Fitting a nanobody to a DUF2249 domain-containing protein

Small alanine and glycine residues leave stretches of this site on a DUF2249 domain-containing protein shallow and nonpolar, with aromatic rings and charged groups nearby. A binder must cover the nonpolar surface without burying polar groups that have no partner.

Target sequence: MSHNCSHPVISEGVYPFDARGVAKRFRHAAIFGALDALHPGETMRFCNDHDPLPLLSQINGHFGASVRIEYVQRNPGEIVIDFKVLT

Starting nanobody: EVQLVESGGGLVQPGGSLRLSCAASGRTFSSLYMAWFRQAPGQEREFVAGISGDGSSTLYADSVRGRFTNSRDNSKNTLYLQMNSLRAEDTAVYYCAAIDITPRPFTGRLRVDVYWGQGTLVTVSS

In silico complex, binder last:
């Protein structure tokens, strides 16, 4: 039931990333750097306090079909999104 | 460990061009997401451009899109920023950055480390 970044994740290939712990001015570069660093089959589990629609649009434009986006949790203040690297 | 050295800054007139270089040494350059940031006097350091490890994907701040081109030559371990149609508001110290991502032990939570160069000054003045 709980799929958030506050608890250790032991799932192979799923790597939590808590955007709230990265300074806002560097956050964008850190997110893209993380997606670039992950291998096909690996997932960045992105945690944020708000729904990041502009970021999702940029990720789609930058990575296209090579990254799949899927909401795991979409509650106010508790957004969890999986970015799965496909290629 | 990554060491970054920028070069190519200088004084240029509005409408002019400059090409910045960032020479990297240490860890494998081709595995790192690379970026340019800039800092104008009295302002916070801001993102300018990013580029994937293999150079295939680039991202630009809205203020520079269409005027700046970010590229890399992995055989020379060098990142470039071609700046065209320069404006007075482009005046800043430009920093090269390497984004290193590693999972933490046990939790797998991604740790972000940013390596910075010393910066190179670009002054756009009529």
């Amino acid at each position: 039931m709980s799929h958030n970044c506050s608890h250790p994740v032991i799932s192979e290939g799923v790597y939590p990333f808590d955007a709230r712990g990265v300074a806002k001015r560097f956050r964008h570069a850190a997110i893209f750097g993380a997606l670039d660093a992950l291998h096909p089959g690996e997932t960045m589990r992105f945690c944020n306090d708000h729904d990041p629609l502009p970021l999702l649009s940029q990720i789609n434009g930058h990575f296209g079909a090579s990254v799949r986006i899927e909401y795991v949790q979409r509650n106010p203040g508790e957004i969890v999104i999986d970015f799965k690297v496909l290629t | 460990e990554v060491q970054l050295v920028e070069s190519g800054g200088g004084l240029v007139q509005p409408g002019g061009s400059l090409r910045l270089s960032c020479a990297a040494s240490g860890r494998t350059f081709s595995s790192l997401y690379m970026a340019w940031f800039r800092q104008a006097p009295g302002q916070e350091r801001e993102f300018v451009a990013g580029i994937s490890g293999d150079g295939s994907s680039t991202l630009y701040a809205d203020s520079v899109r269409g005027r700046f081109t970010n590229s890399r030559d992995n055989s020379k371990n060098t990142l470039y920023l071609q700046m065209n149609s320069l404006r007075a508001e482009d005046t800043a110290v430009y920093y090269c950055a390497a984004i290193d991502i590693t999972p933490r032990p046990f939790t797998g939570r991604l740790r972000v480390d940013v390596y910075w160069g010393q910066g190179t000054l670009v002054t756009v003045s009529s």

All structures and outcomes here come from computation, not measurement. Each variant is built on and compared with the template, the best design so far. Residues belong to the nanobody unless marked as the target's, and numbering is sequential along each chain rather than by an antibody scheme.

1. Is the L32R, S52H, R109W, L110V variant a stronger binder? Prediction: no, far weaker, with no reliable pose. In the template, CDR3 residue L110 rests against target Y15, F17 and M44 and pairs its backbone with target P16, while R109 hydrogen-bonds to the backbone of target C5. Shortening one and enlarging the other may disrupt this patch, though L32R and S52H could contribute. The template stays.

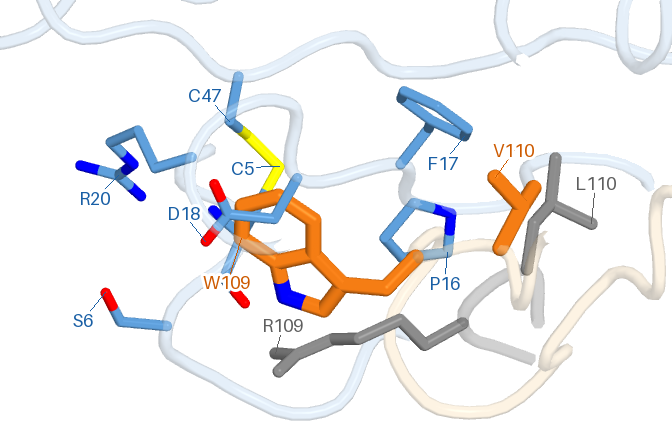
R109W and L110V laid onto the template's pose near target C5, P16 and F17, with old side chains gray, new ones orange and target residues blue. Dashes in these pictures mark polar contacts in a single prediction; the text goes by what most predictions agree on, which may be fewer bonds.

2. Should S57R with I99L be prioritized for making? Prediction: yes, binding rises. In CDR2, S57 only grazes target H62, whereas the longer arginine lies against target H62 and F63 and forms a salt bridge with target D36. In CDR3, L99 settles onto target A29 and A30, which isoleucine only brushes. Either gain may outweigh the loss of G53's backbone hydrogen bond to target D36. This becomes the template.

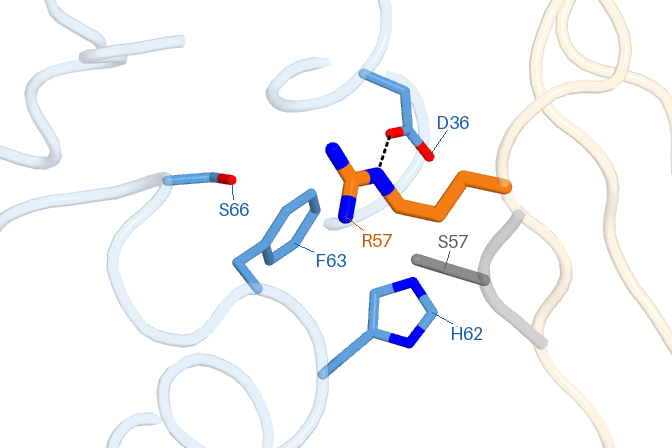
S57R with target D36, H62, F63 and S66.

3. How do S52T, G53S, P103R and V114I change affinity? Prediction: they probably raise it. G53 has no steady contact, but serine hydrogen-bonds to target D36 through both backbone and side chain. CDR3's R103 keeps proline's contact with target Y15 and adds a salt bridge to target E42. T52 and I114 preserve contacts with target D36 and F26, respectively. Y33 gains a hydrogen bond to target H62, while R57 loses its salt bridge. The new polar pairings plausibly help, and all four substitutions carry forward.

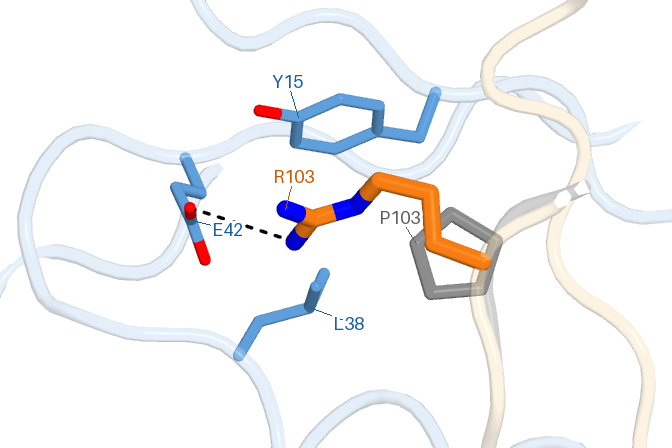
P103R with target Y15, L38 and E42.

4. Does the R57E, L99R, I101K variant bind more strongly? Prediction: no, far more weakly, and no pose is dependable. L99 and I101 cover target A29, G33, A34 and A37, a helical surface with nothing to neutralize arginine or lysine. R57E also puts an acid near target D36. Either mismatch could explain the result, and the template stands.

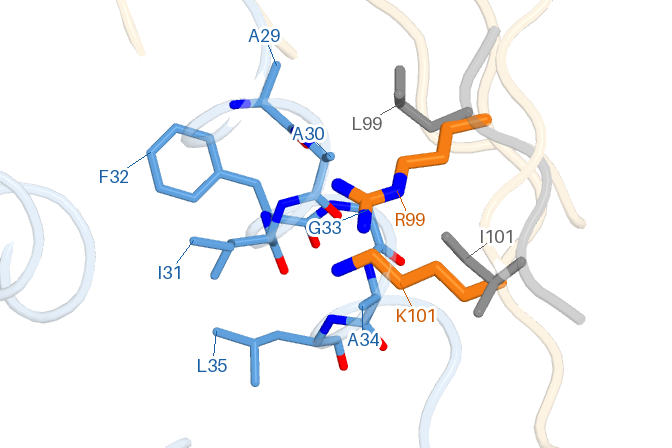
L99R and I101K laid onto the template's pose beside target A29, A30, G33 and A34.

5. Does S53P with V112K deserve priority? Prediction: no, binding falls sharply and placement becomes uncertain. Proline has neither the hydroxyl nor the backbone NH that serine can offer target D36. In CDR3, lysine brings a charge to where V112 meets nonpolar target F17 and A30. Both are plausible costs, and neither substitution is kept.

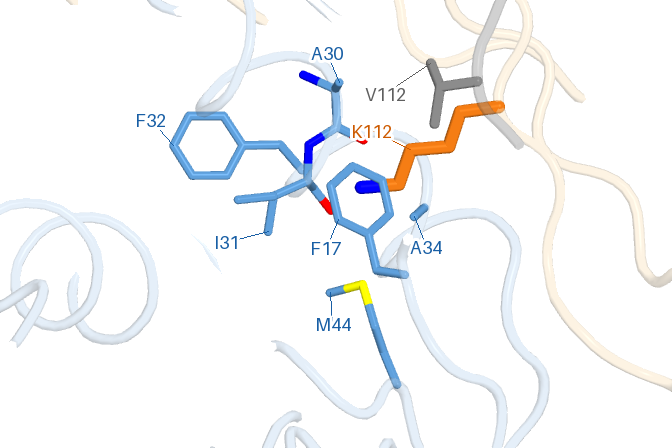
V112K laid onto the template's pose near target F17, A30 and A34.

6. What do Y33F, T107L and R109N do to affinity? Prediction: they probably lower it greatly. In CDR1, phenylalanine retains tyrosine's packing on target F32, G33 and D36 but loses target H62, including the hydrogen bond. Position 107 remains marginal, and N109 rests on target P16, which arginine only skims. The missing hydroxyl is a likely cause, though it is not tested alone. The template is unchanged.

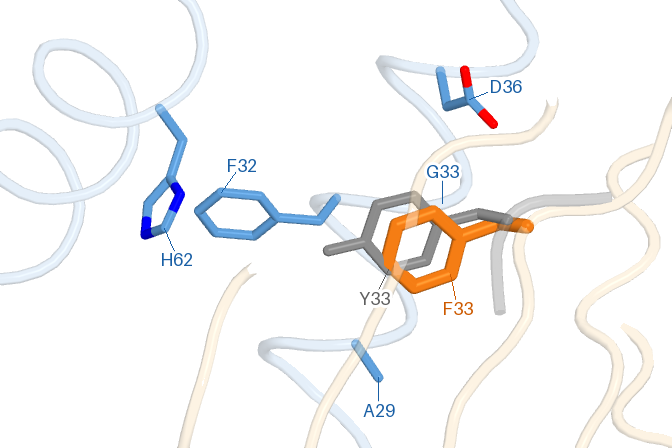
Y33F with target F32, G33, D36 and H62.

7. Is the T58A, L99K, F106M, L110I variant a stronger binder? Prediction: no, much weaker, without a trustworthy pose. T58 and F106 hardly meet the target. L99K, however, puts a charge against target A29 and G33, and L110I moves a branch next to a backbone that pairs with target P16. The charge is a suspect, as in variant 4. The template remains.

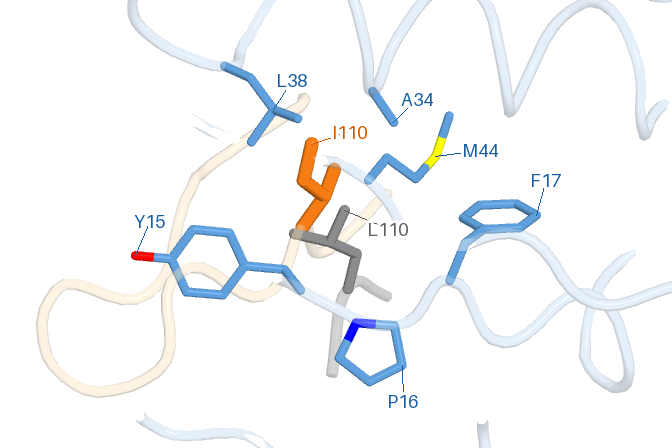
L110I laid onto the template's pose near target Y15, P16, F17 and M44.

8. Should G50S, T52N, S53Y and R103Y be prioritized together? Prediction: no, binding drops steeply. Y53 trades serine's hydrogen bonds to target D36 for packing and a bond to the backbone of target G33. Y103 touches target Y15 but cannot form the salt bridge to target E42, and Y33 loses target H62. N52 still meets target D36, while S50 has no steady contact. Added rings seem poor compensation for the lost polar pairings, so the template stays.

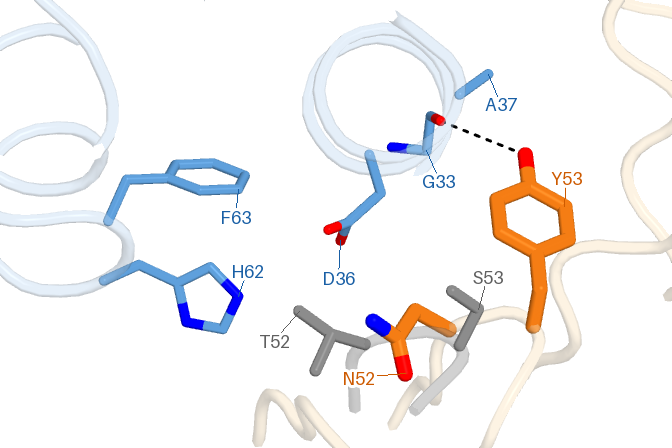
S53Y and T52N with target G33, D36, A37 and H62.

9. How do T58I, I101L and T107S affect affinity? Prediction: they probably raise it. I101 covers target G33, A34 and A37; leucine, branching farther from the backbone, gives up target G33 and reaches target L38. V112 shifts from target F17 toward target A34. Positions 58 and 107 remain peripheral, so better nonpolar fit at 101 is a reasonable but unisolated explanation. All three enter the template.

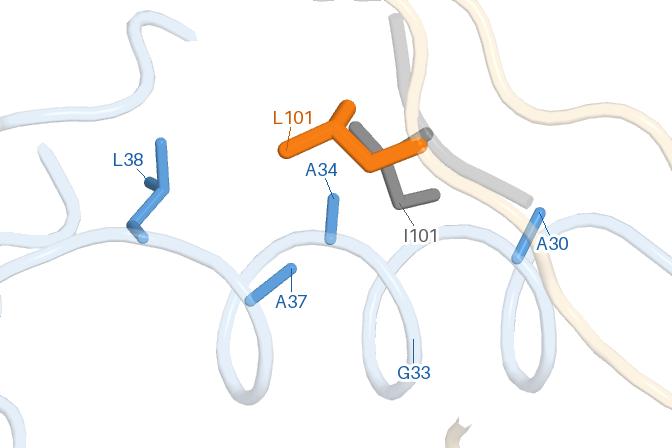
I101L with target G33, A34, A37 and L38.

10. Is the Y33D, L99I variant a stronger binder? Prediction: no, it is weaker and docks differently. Y33's contacts with target F32, G33, D36 and H62 give way to D33 touching target L53. I99 leaves target A29 and A30 and only grazes target L53 and S57. The starting design already has I99, so suspicion falls on replacing a ring with an acid beside target D36. The template holds.

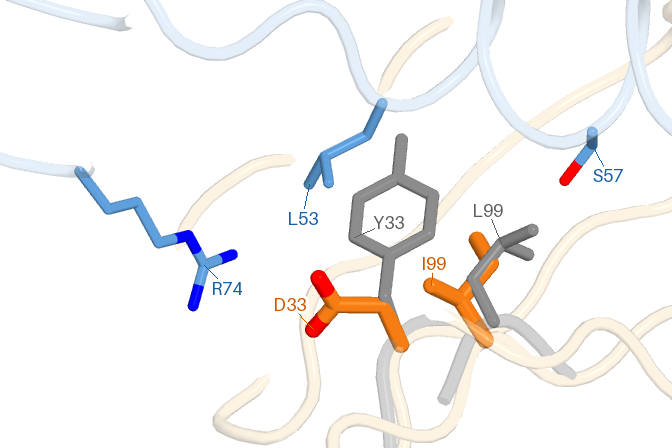
Y33D and L99I near target L53, S57 and R74, with the old binder laid onto the new pose.

11. Is the Y33L, L59F, L110S variant worth prioritizing? Prediction: no, binding falls heavily and no credible pose emerges. Serine is probably too small and polar to replace L110 against target Y15, F17, L38 and M44. Y33L removes the ring and hydroxyl, while L59F adds bulk beside target F32 and H62. Their effects cannot be separated, and none is kept.

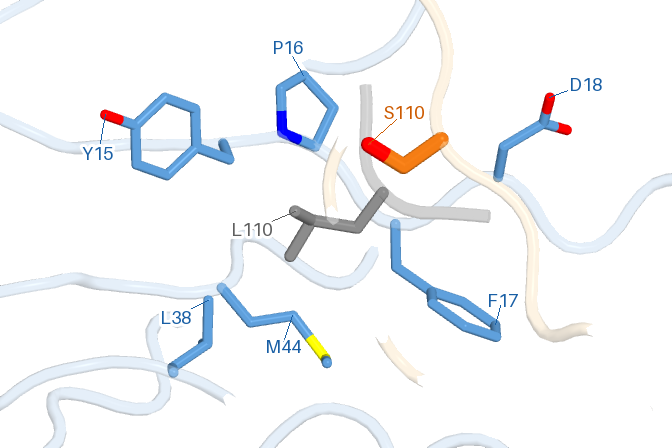
L110S laid onto the template's pose near target Y15, F17, L38 and M44.

12. How do G50S, T52I, S107R and L110I change affinity? Prediction: they probably lower it greatly. Yet I110 keeps leucine's packing partners and backbone bonds to target P16 and D18, and positions 50 and 107 remain marginal. I52 adds target H62 to threonine's contacts, while R57 loses its packing and hydrogen bond with target F63. Crowding in CDR2 is possible, but the contacts do not explain so large a drop. The template stays.

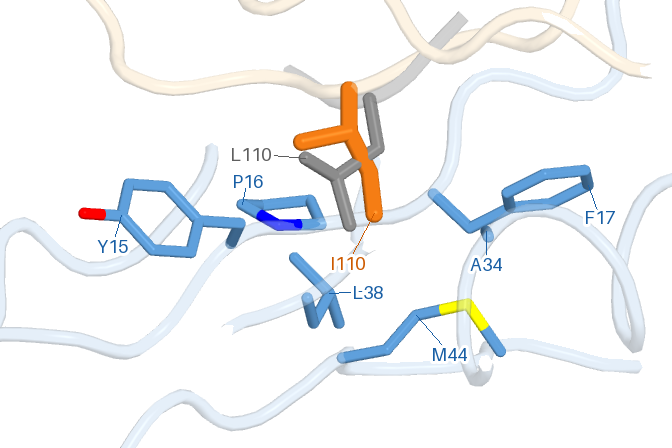
L110I with target Y15, P16, F17, L38 and M44.

13. Does the Y33E, R103P variant bind more strongly? Prediction: no, far more weakly, and in a different pose. E33 abandons tyrosine's partners for target L53, while P103 loses the salt bridge to target E42 and finds no steady contact. Since the starting design docks at the original site with P103, the acid at 33 more likely drives the move, echoing variant 10. Neither substitution carries forward.

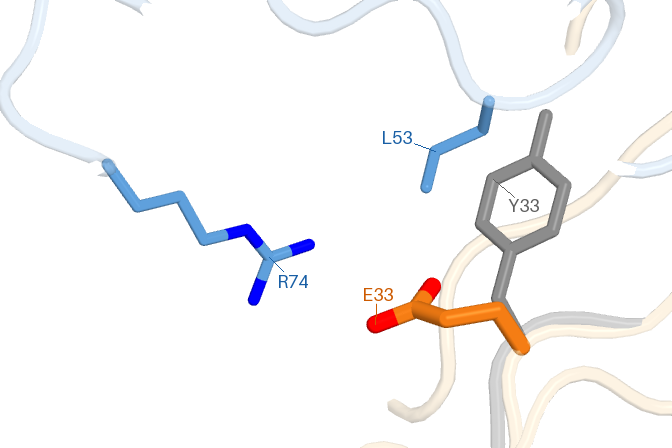
Y33E near target L53 and R74, with the old binder laid onto the new pose.

14. Should R57S, I58P and L110Y be given priority? Prediction: no, binding falls a long way and the pose is unresolved. Serine lacks arginine's reach to target F63, proline constrains the CDR2 backbone, and tyrosine may overfill the space among target Y15, F17, L38 and M44. Any could contribute, and the template is retained.

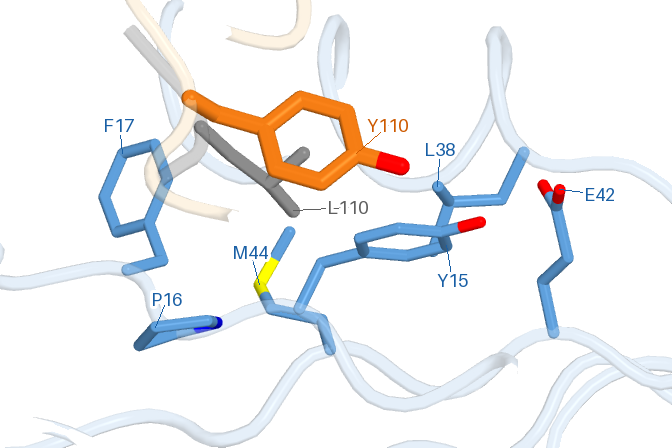
L110Y laid onto the template's pose near target Y15, F17, L38 and M44.

15. What do Y33H, S53K, L99I and L101S do to affinity? Prediction: they probably reduce it sharply, leaving no reliable pose. Histidine is shorter than the tyrosine that reaches target H62, and S101 offers little cover for target A34, A37 and L38. Lysine could pair with target D36 but sacrifices serine's short hydroxyl contact, while L99I reverts the residue over target A29 and A30. No single cause emerges, and the template stands.

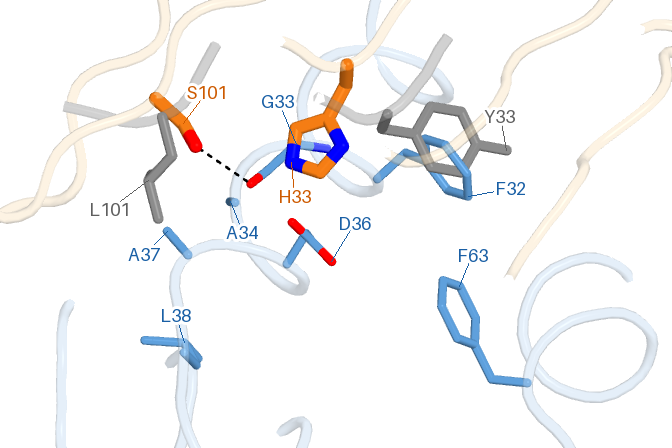
Y33H and L101S laid onto the template's pose near target F32, A34, D36, A37 and L38.

16. Is the L101I, R103T, G108L, L110K variant a stronger binder? Prediction: no, far weaker, with no dependable placement. L110K introduces a charge into the nonpolar patch around target F17 and M44, the likeliest problem. R103T also removes the charged partner of target E42, G108L adds bulk near target Y15, and L101I restores a residue that earlier templates tolerate. The template stays.

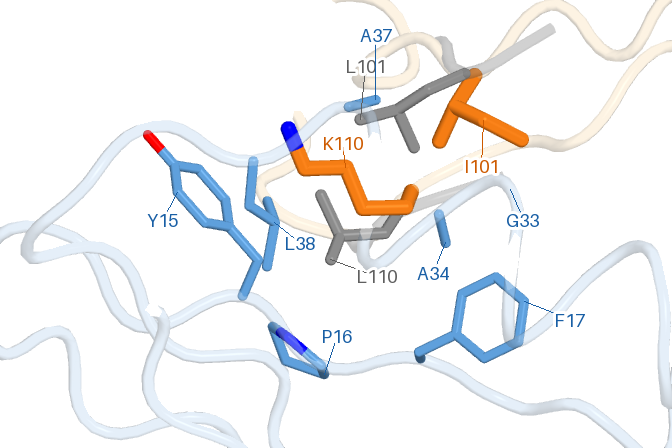
L110K and L101I laid onto the template's pose near target Y15, F17, A34 and L38.

The best design is variant 9, predicted to bind far better than the start and with a confidently modelled interface. It carries S52T, G53S, S57R, T58I, I99L, I101L, P103R, T107S and V114I.

Final nanobody: EVQLVESGGGLVQPGGSLRLSCAASGRTFSSLYMAWFRQAPGQEREFVAGITSDGSRILYADSVRGRFTNSRDNSKNTLYLQMNSLRAEDTAVYYCAALDLTRRPFSGRLRVDIYWGQGTLVTVSS

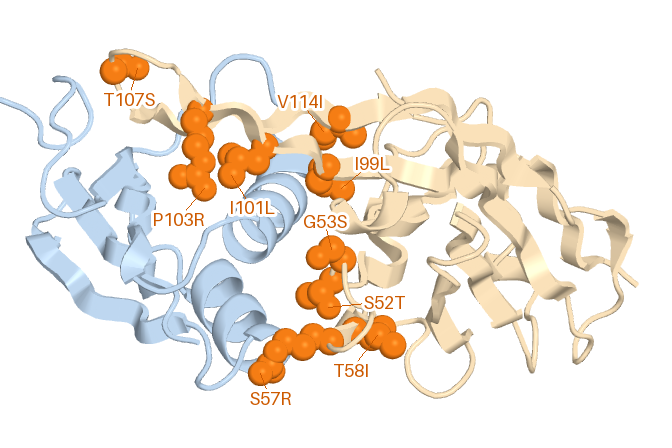
The final complex, with the target pale blue, the binder pale orange and side chains that differ from the start as orange spheres.

The predictions favor a nonpolar center. Leucines at 99 and 101 and valine at 112 cover target A29, A30, A34, A37 and L38, while F37, I114 and W116 gather around target F26. L110 fills the patch at target Y15, F17, L38 and M44 and pairs its backbone with target P16 and D18. Every variant replacing it fares far worse, although each also changes other positions.

Around this center, the predictions favor specific polar partners: tyrosine at 33 for target H62, serine at 53 for target D36, and arginines at 57 and 103 for the target F63 backbone and target E42. They argue against charges at 99, 101, 110 or 112, acids at 33, and bulky residues or proline at 53. Because substitutions always come in groups, these preferences remain inferences.